# Designing a minibinder for a peptidase C51 domain protein

Target sequence: MSQKYEQLRYKAAAIAVQEESRNVREEGENNRGPRIDVYKLRANSPLSANHNWCGFFVYYCLSEAARWYNQQLPFIPEKLWSGGRLTEWAGLNPDAVVSAPPYLPGDFYVMNHGHIGIVVEHSGGDVLKTVDGNQSSVGKGKSLRHRKRHLADMRVVIRI

Starting binder sequence: DDEKSDRRAIRRIVRAIEEALANGDDEEVIELLIVYVILKSRSNKKLLKALKNDNKDEFIKFISARFPGISKKVLEEAWDQAIRFYRAQARQ

The target is a peptidase C51 domain-containing protein from Acidobacteriota, possibly a single domain of it. Its site combines a nonpolar patch (P34, V38, L41, L47) with charged residues, including R22, E27, E29, R35 and R42. The 92-residue binder meets it mainly through helices 1 and 2, with help from helix 5. All structures and binding effects here are computed, not measured.

Each candidate makes two swaps in the baseline, the best binder so far.

## Candidate 1

Problem: Could E to W at position 28, with Q to E at position 81, boost affinity for the target?

Solution: No, predicted binding stays about level, so the baseline stands. On helix 2, W28 lies against target R22 and R35, replacing salt bridges to both. On helix 5, E81 turns a faint contact with target R67 into a salt bridge, while binder F85 leaves target L41. Gains and losses may cancel.

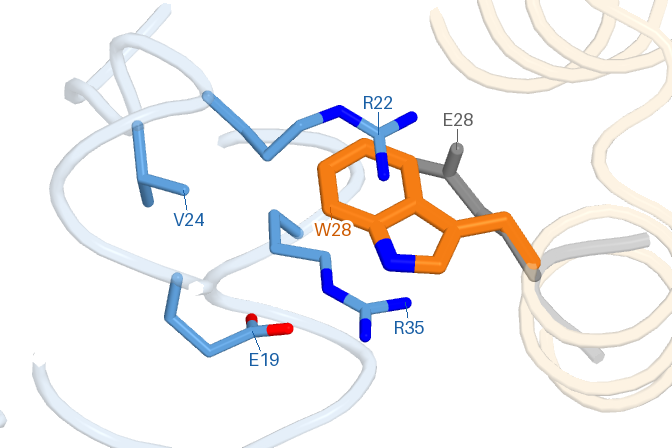
E to W at position 28 near target R22 and R35, with the old side chain gray, the new one orange and target residues blue. Each close-up shows one of several predicted models, with close polar atoms joined by dashes; the discussion ignores those that don't recur across predictions.

## Candidate 2

Problem: Would a variant with L to Y at position 32 and F to Y at position 85 bind less well than the baseline?

Solution: No, it is predicted to bind better, and both swaps carry forward. Binder L32 meets only target P34, whereas Y32's broader ring also covers R35 and V38. Y85 retains target L41 and adds packing and a hydrogen bond with R42, while binder Q92 reaches target N44 and P46. These gains seem to outweigh two lost salt bridges, though neither swap can take sole credit.

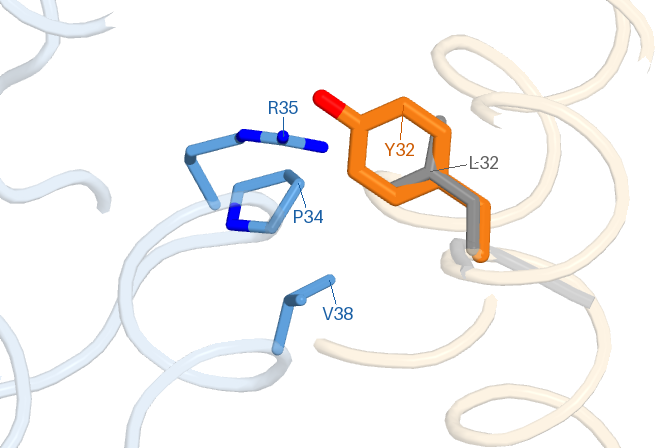
L to Y at position 32, with target P34, R35 and V38.

## Candidate 3

Problem: Please say whether S to W at position 5, with Y to E at position 32, tends to improve or spoil binding.

Solution: It spoils predicted binding badly, leaving no reliable bound arrangement. In the baseline, S5 on helix 1 hydrogen-bonds to target E29, and Y32 covers target P34, R35 and V38. Tryptophan may be too bulky for the first spot, and glutamate too polar for the second.

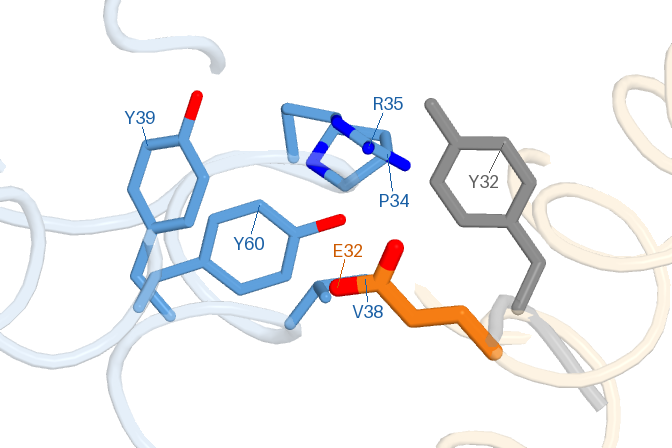
Y to E at position 32, overlaid on the baseline pose, with target P34, R35 and V38.

## Candidate 4

Problem: Do S to K at position 5 and V to T at position 29 weaken binding?

Solution: Yes, predicted binding falls sharply, and the binder's placement becomes uncertain. Lysine might seem a good partner for target E29, but target R32 is also nearby. Binder V29 has no lasting target contact, so threonine could act through the fold. The contacts leave the cause open.

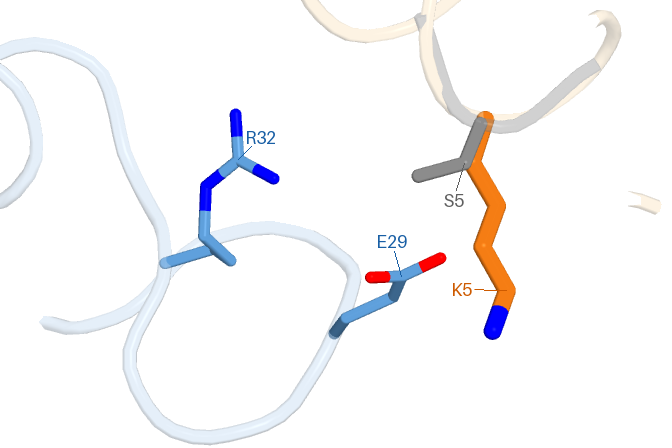
S to K at position 5, overlaid on the baseline pose, with target E29 and R32.

## Candidate 5

Problem: Could E to D at position 28, with V to I at position 35, boost affinity?

Solution: No, it likely reduces predicted binding. D28 forms salt bridges with target R22 and R35 but loses E28's packing against R22. I35 keeps valine's contacts with target D37, V38 and L41 and adds L47. The extra contacts do not explain the decline; lost packing or crowding might.

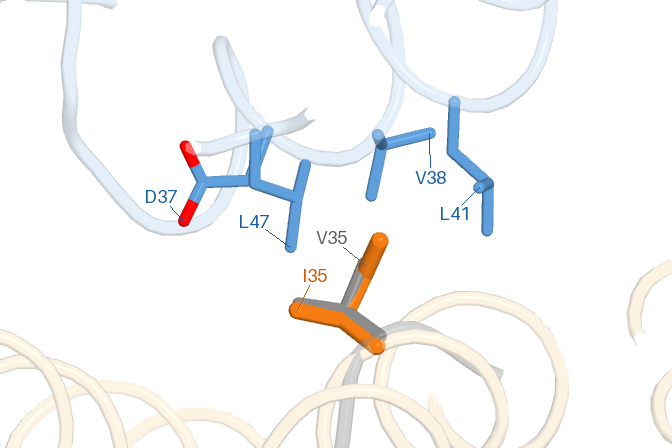
V to I at position 35, with target D37, V38, L41 and L47.

## Candidate 6

Problem: Would a variant with E to D at position 28 and Y to W at position 32 bind less well?

Solution: Yes, far less well in the prediction, with no dependable docking. Candidate 5 still docks with D28, so suspicion falls on W32. Its double ring may not fit where tyrosine lies across target P34, R35 and V38.

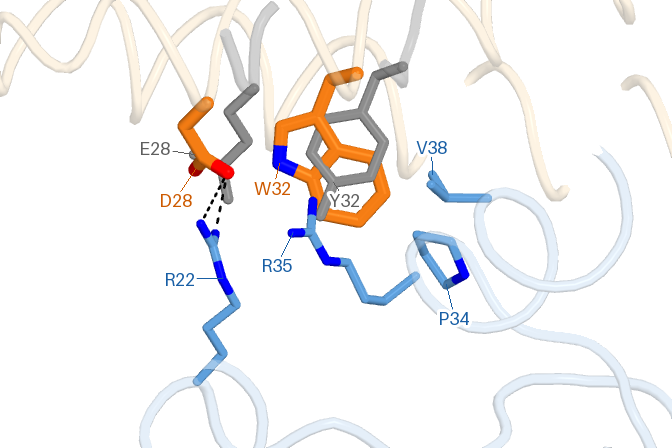
Y to W at position 32 and E to D at position 28, with target R22, P34, R35 and V38.

## Candidate 7

Problem: Do Y to R at position 32 and L to I at position 39 tend to improve or spoil binding?

Solution: They tend to spoil predicted binding, and the binder docks differently. Binder R32 abandons tyrosine's patch, instead lying against target L41 and hydrogen-bonding to its backbone and to N44. I39 loses leucine's contact with target L47. Repulsion from target R35 could help explain the move.

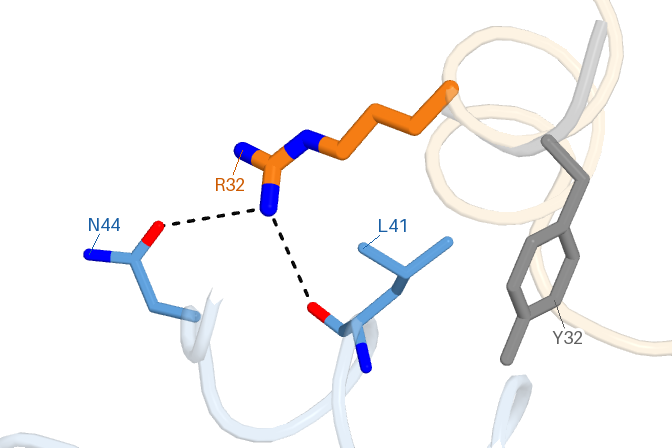
Y to R at position 32, with the baseline overlaid on the new pose, near target L41 and N44.

## Candidate 8

Problem: Do A to Y at position 9 and E to M at position 31 weaken binding?

Solution: Yes, predicted binding is much weaker. Binder A9 only grazes target R32, whereas Y9 meets G33 and P34 and hydrogen-bonds to D37 and the G33 backbone. M31 packs against target V38, R42 and Y60 but forfeits glutamate's salt bridges to R35 and R42 and its hydrogen bond to Y60. Losing that network is the likelier cause, even though repulsion from target E64 also disappears.

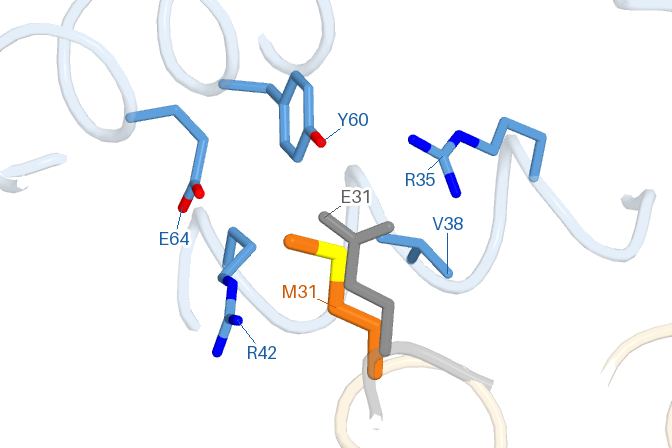
E to M at position 31, with target R35, V38, R42, Y60 and E64.

## Candidate 9

Problem: Could S to H at position 5, with E to K at position 31, boost affinity?

Solution: No, predicted binding drops steeply, and no convincing complex emerges. Lysine puts a positive charge where binder E31 pairs with target R35 and R42, probably turning attraction into repulsion. Histidine, replacing the small serine beside target E29, may contribute.

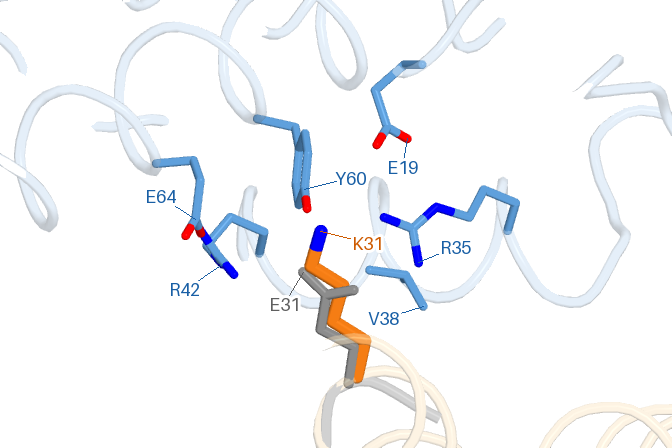
E to K at position 31, overlaid on the baseline pose, with target R35, R42, Y60 and E64.

## Candidate 10

Problem: Would a variant with I to A at position 13 and I to V at position 34 bind less well?

Solution: Yes, it is predicted to bind less well. A13 loses isoleucine's packing against target P34, while V34, like I34, only brushes target L41. Binder R12 also comes near the like-charged target R32. Reduced cover over P34 plausibly outweighs a new hydrogen bond from binder Y32 to target R35.

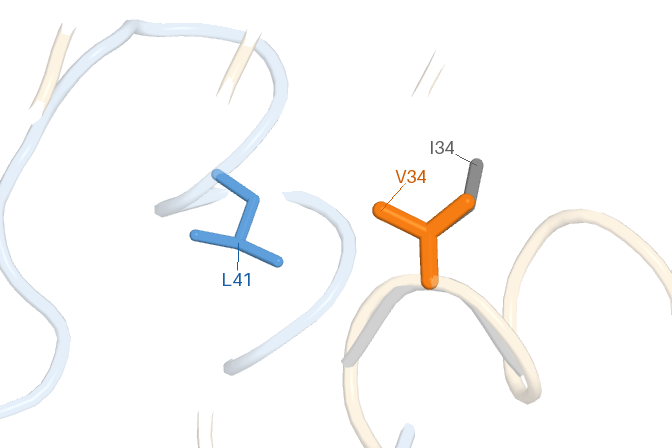
I to V at position 34, with target L41.

## Candidate 11

Problem: Please say whether V to N at position 35, with R to K at position 42, improves or spoils binding.

Solution: It spoils predicted binding severely. N35 hydrogen-bonds to the backbone of target D37 but places a polar amide against V38 and L41, where valine is probably a better match. Binder I13, Y85 and Q92 also lose packing. Binder position 42 makes no steady contact with either side chain, so N35 is the likelier cause.

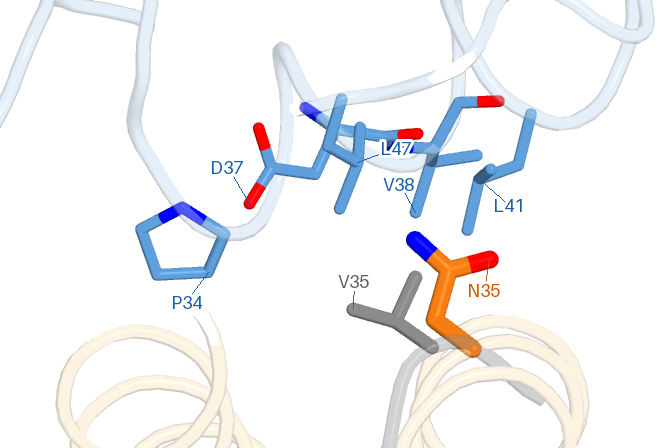
V to N at position 35, with target D37, V38 and L41.

## Candidate 12

Problem: Do Y to A at position 32 and V to W at position 35 weaken binding?

Solution: Yes, greatly in the prediction, which finds no trustworthy placement. Alanine removes the ring covering target P34, R35 and V38, while tryptophan may overfill valine's place against target D37, V38 and L41. Either could be responsible.

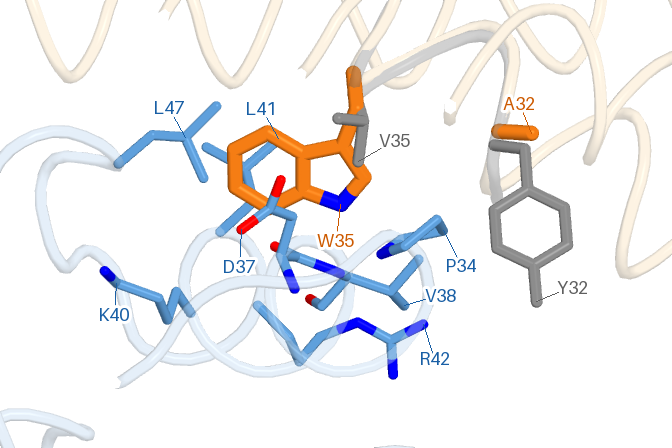
V to W at position 35 and Y to A at position 32, overlaid on the baseline pose, with target P34, D37, V38 and L41.

## Candidate 13

Problem: Could E to W at position 28, with I to M at position 34, boost affinity?

Solution: Yes, it likely boosts predicted binding, and this becomes the baseline. W28 trades a salt bridge to target R22 for packing against R22 and R35, as suits an aromatic ring beside arginines. Where I34 skims target L41, the longer, flexible M34 reaches V38, L41 and R42. Binder D25 regains its salt bridge to target R22, and Y85 shifts from target R42 to N44. Candidate 1 stays level with W28, which hints that M34 matters, but its background and partner swap differ.

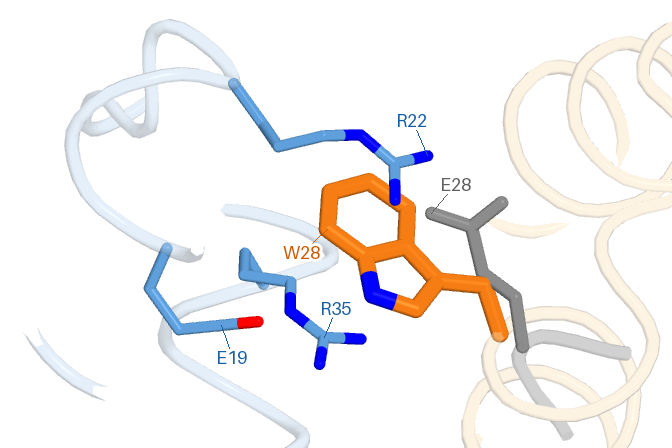
E to W at position 28, with target E19, R22 and R35.

## Candidate 14

Problem: Would a variant with S to G at position 5 and L to Q at position 39 bind less well?

Solution: No, it is predicted to bind about as well, and the baseline stays. G5 loses the hydrogen bond to target E29, and binder R8 loses its salt bridge there. Q39 preserves leucine's packing against target L47 and adds a hydrogen bond to target R32. Either the E29 contacts matter little, or Q39 compensates.

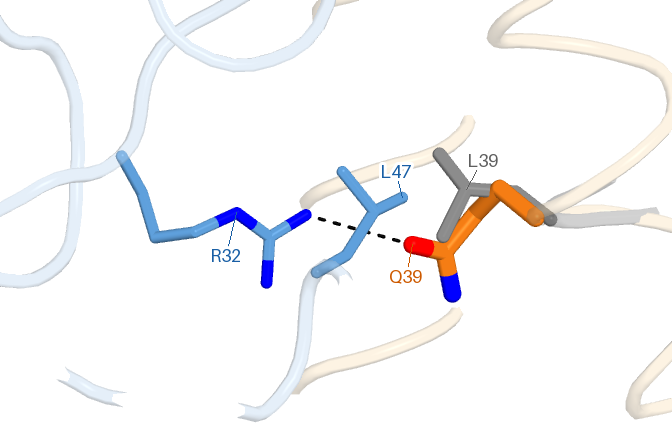
L to Q at position 39, with target R32 and L47.

## Candidate 15

Problem: Do R to I at position 8 and R to L at position 12 tend to improve or spoil binding?

Solution: They seem to do neither in the prediction, so neither is kept. I8 gives up the salt bridge to target E29 and just grazes G28. L12 packs against target E27 and P34 as arginine does, and binder R15 gains a salt bridge to target E27. Packing may matter more than charge at position 12.

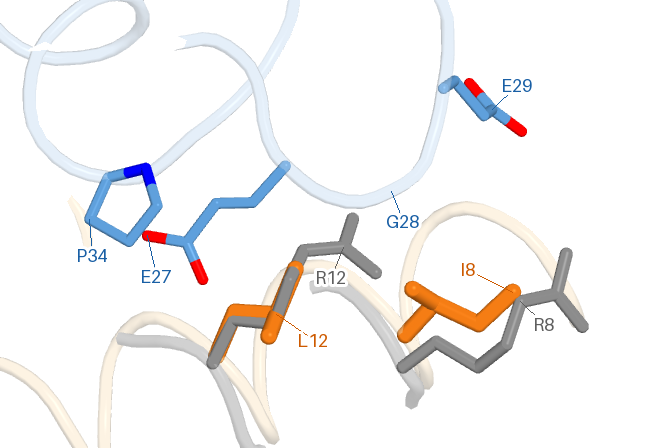
R to L at position 12 and R to I at position 8, with target E27, G28, E29 and P34.

## Candidate 16

Problem: Do R to Y at position 12 and V to E at position 35 weaken binding?

Solution: Yes, predicted binding is far weaker, and the binder relocates. Y12 leaves target E27 and P34 for V138 and G139. E35 forms salt bridges with target R145 and R147 and a hydrogen bond with S136. A negative charge probably suits the original pocket poorly, beside target D37 and the nonpolar V38 and L41.

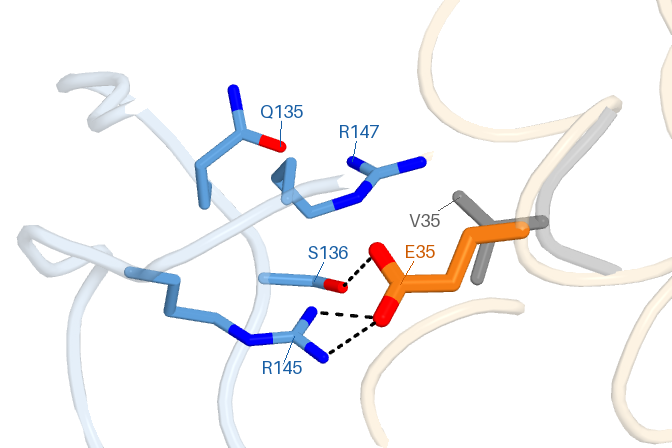
V to E at position 35, with the baseline overlaid on the new pose, near target S136, R145 and R147.

## What the predictions favor

The best design is candidate 13: DDEKSDRRAIRRIVRAIEEALANGDDEWVIEYLMVYVILKSRSNKKLLKALKNDNKDEFIKFISARFPGISKKVLEEAWDQAIRYYRAQARQ

It carries W28, Y32, M34 and Y85, with a confidently modelled interface and far better predicted binding than the start.

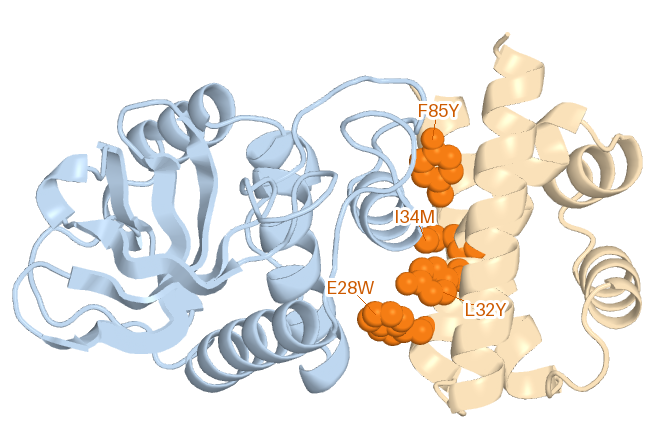
The whole final complex, with the target pale blue, the binder pale orange and side chains that differ from the start as orange spheres.

Because swaps come in pairs, each preference is an inference. Binder helix 2 carries most of the interface. The predictions favor glutamate at 31 for target R35, R42 and Y60, tyrosine at 32 over P34, R35 and V38, and compact valine at 35 against V38 and L41. They also favor methionine at 34 together with tryptophan at 28, whose ring lies against target R22 and R35.

Around this core, they favor isoleucine at binder position 13 on target P34, tyrosine at 85 on L41, and leucine or glutamine at 39 to reach L47. Binder positions 8 and 12 tolerate nonpolar replacements.

The changes to avoid are removing or reversing the charge at binder position 31, replacing the tyrosine at 32, and making 35 larger or polar. Position 5 is safest kept small. Extra contacts alone do not ensure better predicted binding.